How can a binder cover the nonpolar parts of a helical surface while also satisfying the charged and polar groups among them? That is the problem at this site on RPABC2, a subunit shared by eukaryotic DNA-directed RNA polymerases I, II and III. The binder is a 112-residue nanobody. All structures and binding outcomes here are computed, not measured.

The target sequence: MADDDMGDYDDDLDEVEEEEPLEDVDELEPTDEAGNVDILPAQDENLEPAKRITTPYMTKYERARVLGTRALQISMGAPVMVELEGETDPLQIALKELKARKIPIIIRRYLPDGSHEDWGIDELIVTD

The starting nanobody: EVQLVESGGGLVQAGGSLRLSCVASGIVDSLDTGAWYRQPPGNERDWVATIIDGITAHADSVKGRFTVSRDNAKNTLYLQMNSLEPEDTATYYCWDLLDDIWGQGTLVTVSS

The predicted pose of the binder on its target:
């Protein structure tokens, strides 16, 4: 309880849990930083921009964020999308998923004008 | 160019402790997400622990005994190893996700 407060309840229960919406609890902990990209679940369709203007290649920064985010999900028990041959390391599992293009994550790239492009992992060229 | 240098390995008796360090030179953001692996003699490389933007995960075989951590100011990844057992004998490697590079490894030998 915070010491911010407490004594005083306004009964916001333990609130905090819902300050940011949303949604069910499948909200993963995104590690996006203020940069120009966000990592999103792939439950939604990823489409909006009729025409994309950014590179079709996954940048090394995006690769690191996708792999880190996915490895965190896997370490917390998320279902793995590839067949494992003994791997137990969440980062190596995420890497195997990336090479198979089966990571269920969308990259949102923010453009200077405030709009964004959403890219599924299967739409990006991964050069590794 | 980014290079990773591990240090801190050596010979230690069972029950002892060691702290391994992995220093990344070059890019400031290196090792924000990184991991430790180990290769026992004659075996394949095994995962030990991972840190992802401050959140850690550890292999079941080392949970409670090993702790991965990072010092942002020194761009350094650490592995604190306590209660060492002879089965922990291995060459320990650090890995940096951003540049996808490995260090040279540091040997840890735990004698009984």
């Amino acid at each position: 309880m915070a010491d911010d407060d407490m004594g005083d309840y306004d009964d916001d229960l333990d609130e905090v849990e819902e300050e940011e919406p949303l949604e069910d609890v499948d909200e993963l902990e995104p590690t996006d930083e203020a940069g120009n990209v966000d990592i999103l679940p792939a439950q939604d369709e990823n489409l909006e921009p009729a025409k994309r203007i950014t590179t079709p290649y996954m940048t090394k920064y995006e690769r690191a964020r996708v792999l880190g985010t996915r490895a965190l999900q896997i370490s917390m028990g998320a279902p793995v999308m590839v067949e494992l041959e003994g791997e137990t390391d969440p980062l190596q599992i995420a890497l195997k998923e990336l090479k198979a293009r089966k990571i269920p994550i969308i990259i949102r790239r923010y453009l200077p004008d405030g709009s964004h492009e959403d890219w599924g992992i299967d739409e990006l060229i991964v050069t590794d | 160019e980014v290079q990773l240098v591990e240090s801190g390995g050596g010979l230690v008796q069972a029950g002892g402790s060691l702290r391994l360090s992995c220093v990344a030179s070059g890019i400031v953001d290196s090792l924000d997400t990184g991991a430790w692996y180990r290769q026992p003699p004659g075996n394949e490389r095994d995962w030990v622990a991972t840190i992802i933007d401050g959140i850690t995960a550890h292999a079941d075989s080392v949970k409670g005994r090993f702790t991965v951590s990072r010092d942002n100011a020194k761009n350094t990844l650490y592995l604190q190893m306590n209660s060492l057992e002879p089965e922990d004998t291995a060459t320990y490697y650090c890995w940096d996700l951003l540049d996808d590079i490995w260090g040279q490894g540091t040997l840890v030998t735990v004698s009984s």

Numbering runs sequentially along each chain, not by an antibody scheme. In the starting model, the binder's CDR3 sets Trp95 against target Leu91, Leu97 against Ala64 and Leu67, and Leu98 against Lys60, Tyr61 and Ala64, while its Asp99 forms a salt bridge with Lys60. From CDR2, Thr50 meets target Leu91, Ile52 meets Gly68 and Leu72, and Ile55 meets Leu72. Framework Tyr37 hydrogen bonds to the target's loop residue Asp89, and framework Trp47 covers Asp89 and Pro90.

Suppose the budget covers only variants that improve binding. Does L98V qualify? It doesn't; predicted binding goes down. Leu98 in CDR3 rests on target Lys60, Tyr61 and Ala64, and the shorter valine may reach them less well. The variant cannot be placed reliably, however, so its contacts are unknown.

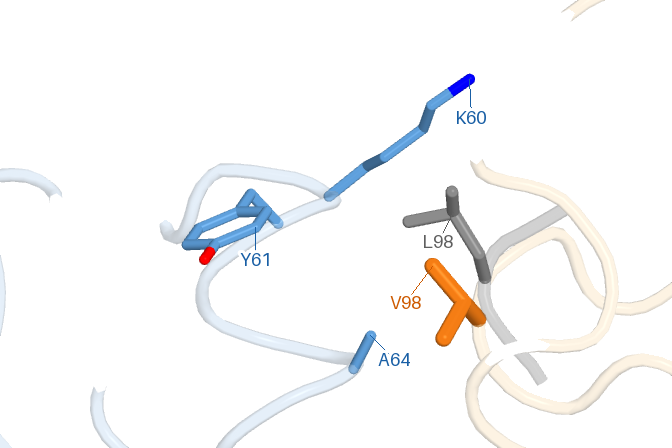
L98V laid onto the earlier pose, with the old side chain gray, the new one orange, and target Lys60, Tyr61 and Ala64 blue. These views use one predicted model apiece and draw its polar contacts as dashes; only those that persist from model to model count as bonds in the text.

Is the effect of L97I on affinity enhancing, neutral or detrimental? Detrimental, by prediction. Leu97 in CDR3 lies against target Ala64 and Leu67. Isoleucine is equally nonpolar but branches nearer the backbone, which may disturb the fit in this design; no dependable pose emerges to confirm that.

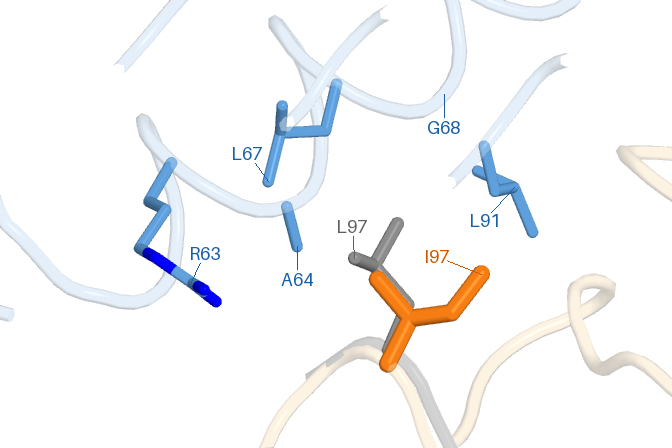
L97I laid onto the earlier pose, near target Ala64, Leu67 and Leu91.

Would you expect T50H to help this binder engage the target? No, modelled engagement seems unaffected. Histidine at this CDR2 position touches target Leu91, as threonine does. The pose shifts and binder Ile52 also reaches Leu91, but the extra contact brings no evident benefit.

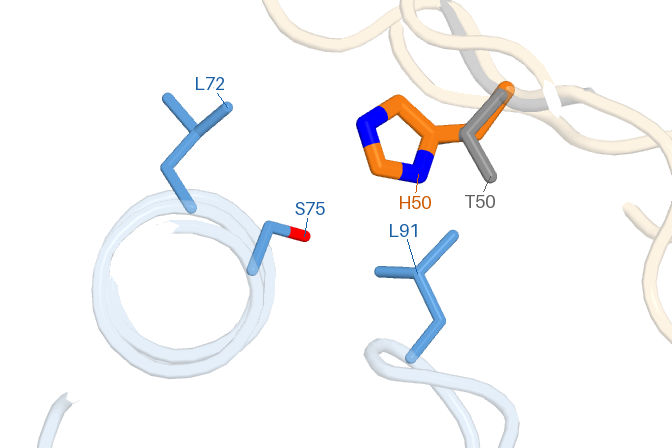
T50H near target Leu72, Ser75 and Leu91, with the old binder laid onto the new pose.

In brief, what is the predicted effect of L97F on binding? Strongly negative. A rigid ring replaces the leucine beside target Ala64 and Leu67, and the binder has no trustworthy placement. Phenylalanine may be the wrong shape for this spot. The starting nanobody remains the best design so far.

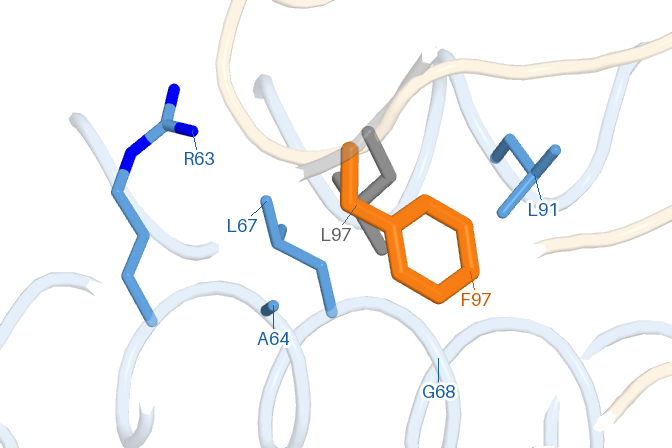
L97F beside target Ala64, Leu67, Gly68 and Leu91.

Does A57G earn a place in a budget reserved for improvements? It does; predicted binding goes up, and the mutation is carried forward. Ala57 in CDR2 only grazes target Ser75, and glycine only grazes Leu72 and Ser75. The larger changes lie elsewhere: binder Tyr37 gains target Leu91, binder Trp47 gains Ser75, and binder Thr50 trades Leu91 for Leu72. Losing a methyl group and freeing the backbone plausibly lets the neighbouring residues settle better.

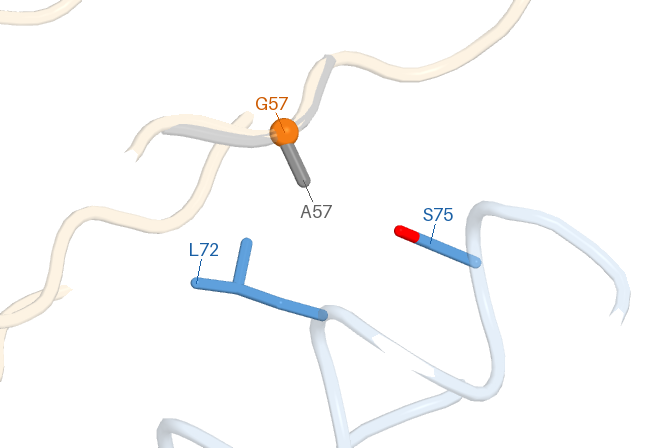
A57G near target Leu72 and Ser75, with the old binder laid onto the new pose.

How would you classify I55R, added to the A57G design: enhancing, neutral or detrimental? Enhancing, in the model. Ile55 in CDR2 leans on target Leu72, whereas arginine hydrogen bonds to target Thr69. Its long chain carries hydrogen bond donors to a polar partner, which appears to be worth more than the lost nonpolar contact. I55R/A57G becomes the best design so far.

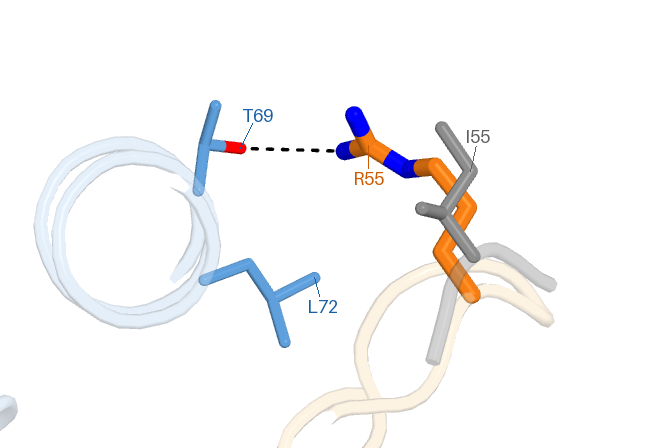
I55R with target Thr69 and Leu72.

Should L97I help engagement in this new background? No, predicted engagement is about the same. Binder Leu97 now touches target Ala64, Leu67 and Leu91, and isoleucine keeps those partners. The same mutation hurts the starting design, so the CDR2 changes may have made the interface more tolerant. Leucine stays.

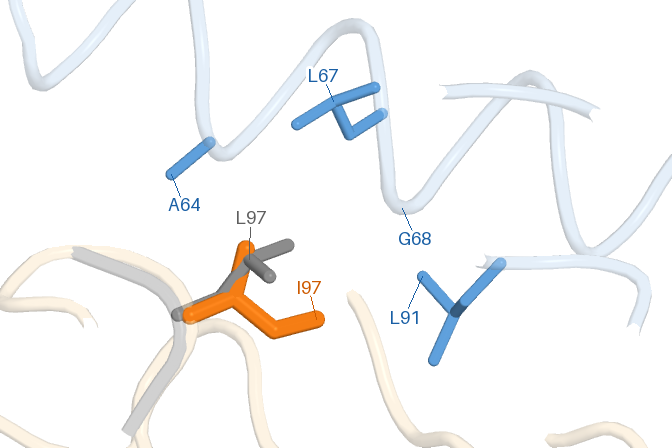
L97I with target Ala64, Leu67, Gly68 and Leu91.

What does L98V now do to predicted binding? Neutral. Valine keeps the leucine's contacts with target Lys60, Tyr61 and Ala64, although binder Leu97 loses target Leu67. Again, the cost of a conservative mutation depends on the design that receives it.

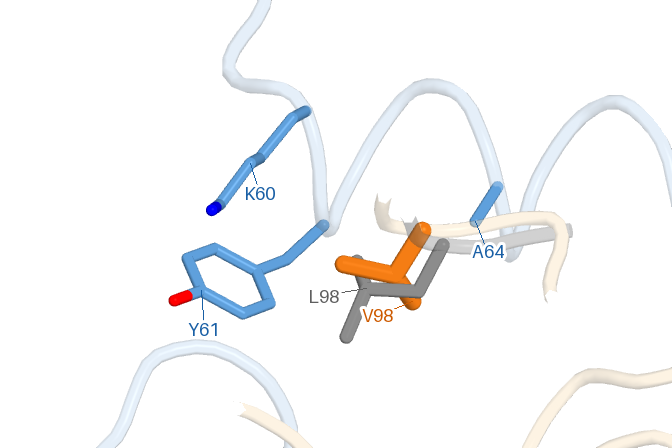
L98V with target Lys60, Tyr61 and Ala64.

If only stronger binders are worth making, does R55Y qualify? It doesn't; computed binding falls sharply. The binder's hydrogen bond to target Thr69 disappears, and tyrosine merely brushes target Leu72. The stiff ring seems to supply neither arginine's polar contact nor the packing of the original isoleucine.

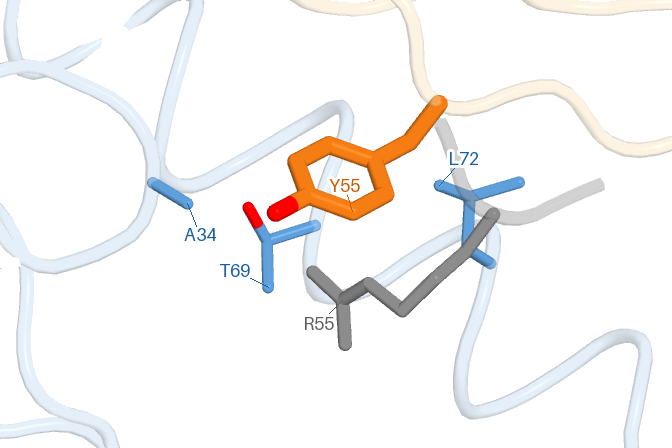
R55Y with target Ala34, Thr69 and Leu72.

Is T33V enhancing, neutral or detrimental for affinity? It is predicted to be neutral. Thr33 in CDR1 sits against target Ala64. Valine, similar in shape but with a methyl for the hydroxyl, keeps that contact and adds target Arg65. Meanwhile binder Leu97 loses target Leu67, so gain and loss may cancel.

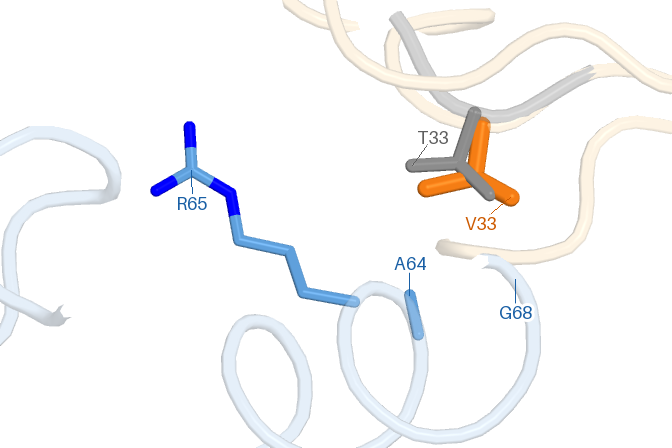
T33V with target Ala64, Arg65 and Gly68.

Would you expect L97Y to help the nanobody engage? No, it is predicted to hinder engagement severely. Tyrosine retains target Ala64, Leu67 and Leu91 and adds Gly68, and binder Asp100 gains a salt bridge to target Arg63. However, binder Thr33 moves from target Ala64 to Arg65, and binder Tyr37 loses Leu91. Taken with phenylalanine, this suggests that a ring here disturbs the surrounding fit, whatever contacts it adds.

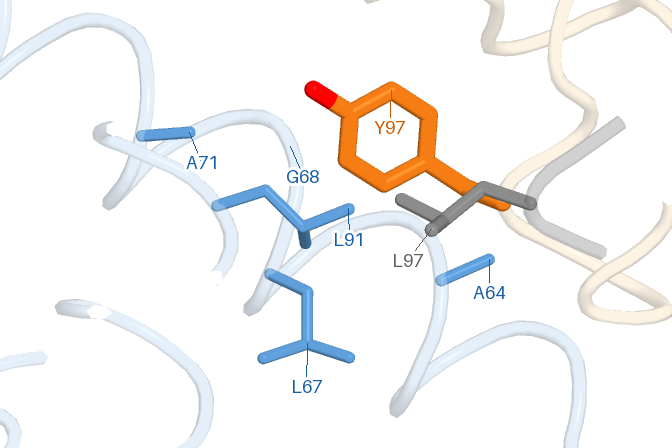
L97Y with target Ala64, Leu67, Gly68, Ala71 and Leu91.

What is the modelled effect of I52V on binding? Positive. Ile52 in CDR2 by now touches target Arg65, Gly68, Thr69 and Leu72, while valine touches only Gly68 and Leu72. The contacts alone do not explain the gain, though a smaller side chain may ease crowding against the helix. The best design so far becomes I52V/I55R/A57G.

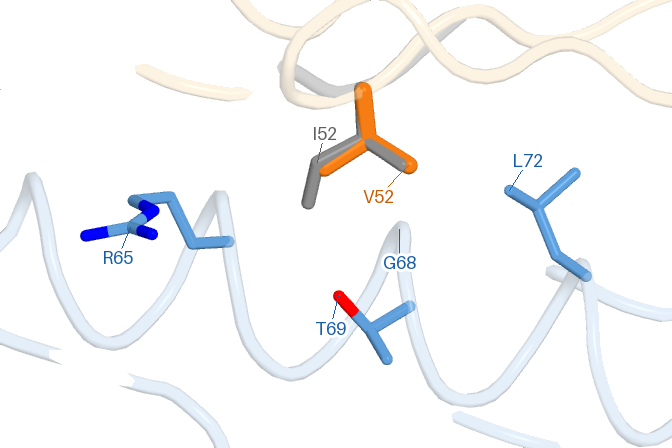
I52V near target Arg65, Gly68, Thr69 and Leu72, with the old binder laid onto the new pose.

With funds for improvements only, does I27V qualify? It doesn't; predicted binding is flat. Neither isoleucine nor valine at this CDR1 position makes a lasting contact with the target, so trimming the side chain probably leaves the interface as it is.

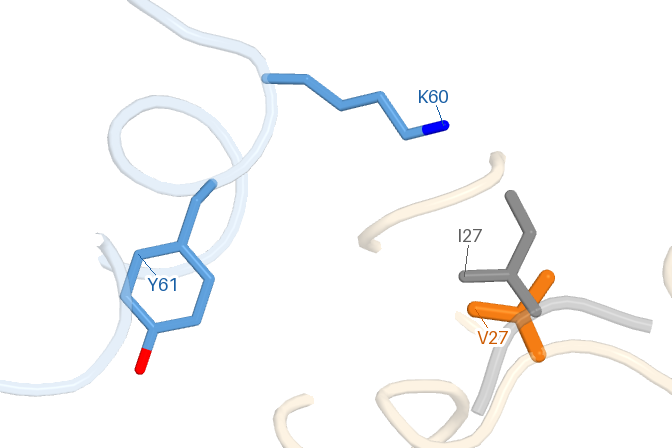
I27V with target Lys60 and Tyr61.

Which class fits V28T: enhancing, neutral or detrimental? Neutral, as computed. The mutation puts a hydroxyl into CDR1, but threonine, like valine, finds no consistent partner on the target.

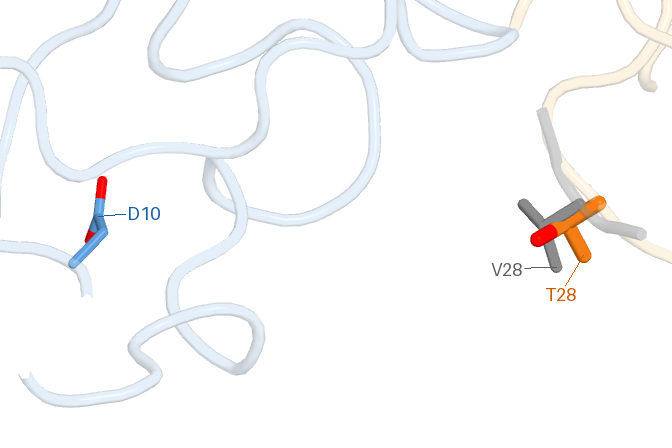
V28T with target Asp10.

Is L97Q likely to help engagement? No, it is expected to hinder it greatly. In the best design so far, binder Leu97 lies on target Ala64 and Leu91; with glutamine, no reliable complex emerges. A polar amide would presumably give up water here without finding good hydrogen bond partners among those nonpolar side chains.

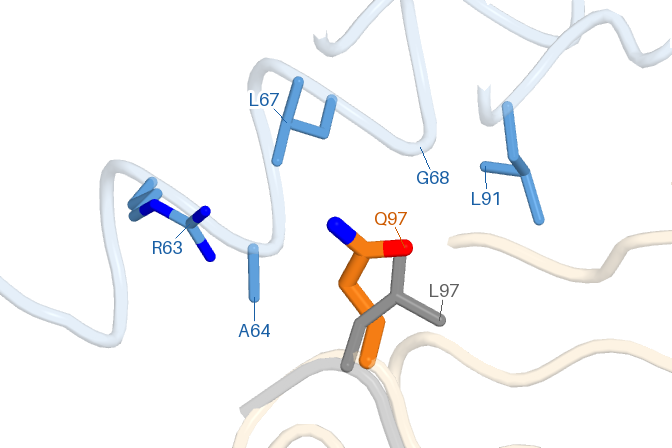
L97Q beside target Ala64, Leu67 and Leu91.

What effect is T33W predicted to have on binding? Negative. Binder Thr33 touches only target Ala64, while tryptophan spreads across Ala34, Tyr61, Ala64 and Arg65. The wider contact does not account for the decline, but the bulky indole may be hard to accommodate where the smaller threonine and valine fit.

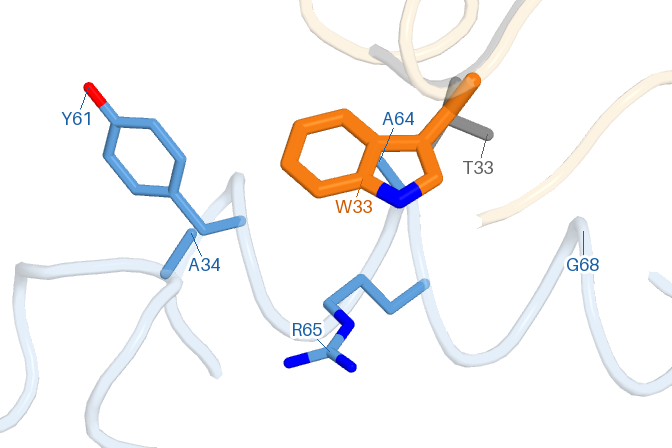
T33W with target Ala34, Tyr61, Ala64 and Arg65.

Does T33V merit the expense now that the binder carries Val52? It doesn't; modelled binding stays level. Valine again adds target Arg65 to the Ala64 contact, and binder Leu97 again gives up a partner, this time target Ala64. The exchange appears to be even, and threonine stays.

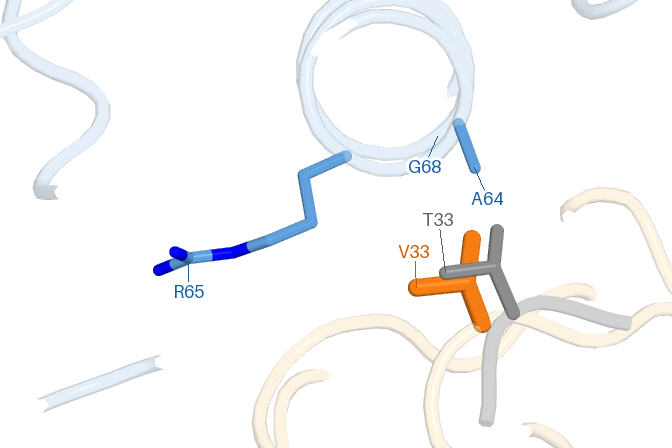
T33V with target Ala64, Arg65 and Gly68.

Would you call T50W enhancing, neutral or detrimental for affinity? Strongly detrimental, by prediction. Thr50 in CDR2 rests on target Leu72, and the tryptophan variant cannot be positioned with confidence. Histidine is tolerated here in the starting design, so the trouble may be the indole's greater size, the changed background, or both.

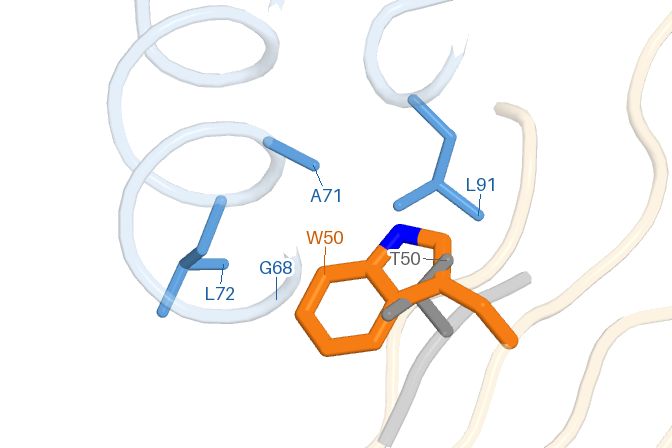
T50W beside target Gly68, Ala71, Leu72 and Leu91.

The best design overall is I52V/I55R/A57G, with all its mutations in CDR2. Its interface is modelled with confidence, and its predicted binding is far better than that of the starting nanobody.

Its sequence: EVQLVESGGGLVQAGGSLRLSCVASGIVDSLDTGAWYRQPPGNERDWVATIVDGRTGHADSVKGRFTVSRDNAKNTLYLQMNSLEPEDTATYYCWDLLDDIWGQGTLVTVSS

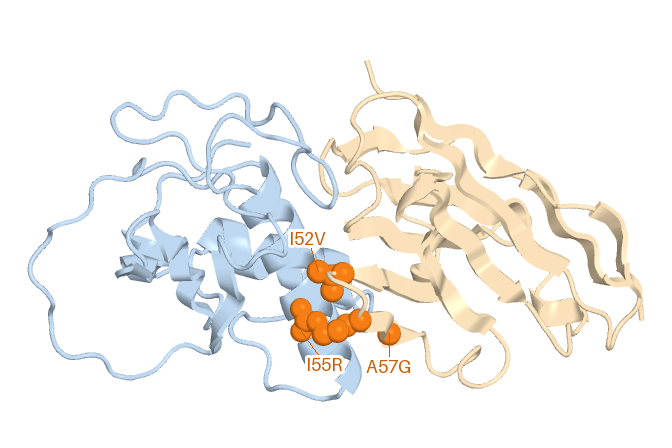
The whole final complex, with the target pale blue, the binder pale orange, and I52V/I55R/A57G as orange spheres.

The predictions favor a binder that meets this target's nonpolar patches with moderately sized aliphatic side chains. In CDR3, Leu97 covers target Ala64 and Leu91, and Leu98 covers target Lys60, Tyr61 and Ala64; isoleucine at 97 and valine at 98 are tolerated only in the improved background. In CDR2, they favor compact Thr50 and Val52 against target Leu72, with Val52 also over Gly68, and glycine at 57.

Polar groups complete the modelled interface. Binder Arg55 hydrogen bonds to target Thr69 and is preferred to isoleucine or tyrosine, while binder Asp53 and Asp99 form salt bridges with target Arg65 and Lys60, respectively. Binder Tyr37, Trp47 and Trp95 together cover target Asp89, Pro90 and Leu91, although no variant tests these aromatics or the aspartates.

The predictions argue against aromatic rings or glutamine at binder position 97, tryptophan at 33 or 50, and tyrosine at 55, and they show no return from small changes at 27 and 28. Overall, they favor side chains that match the space and polarity of their partners over those that simply touch more of the target.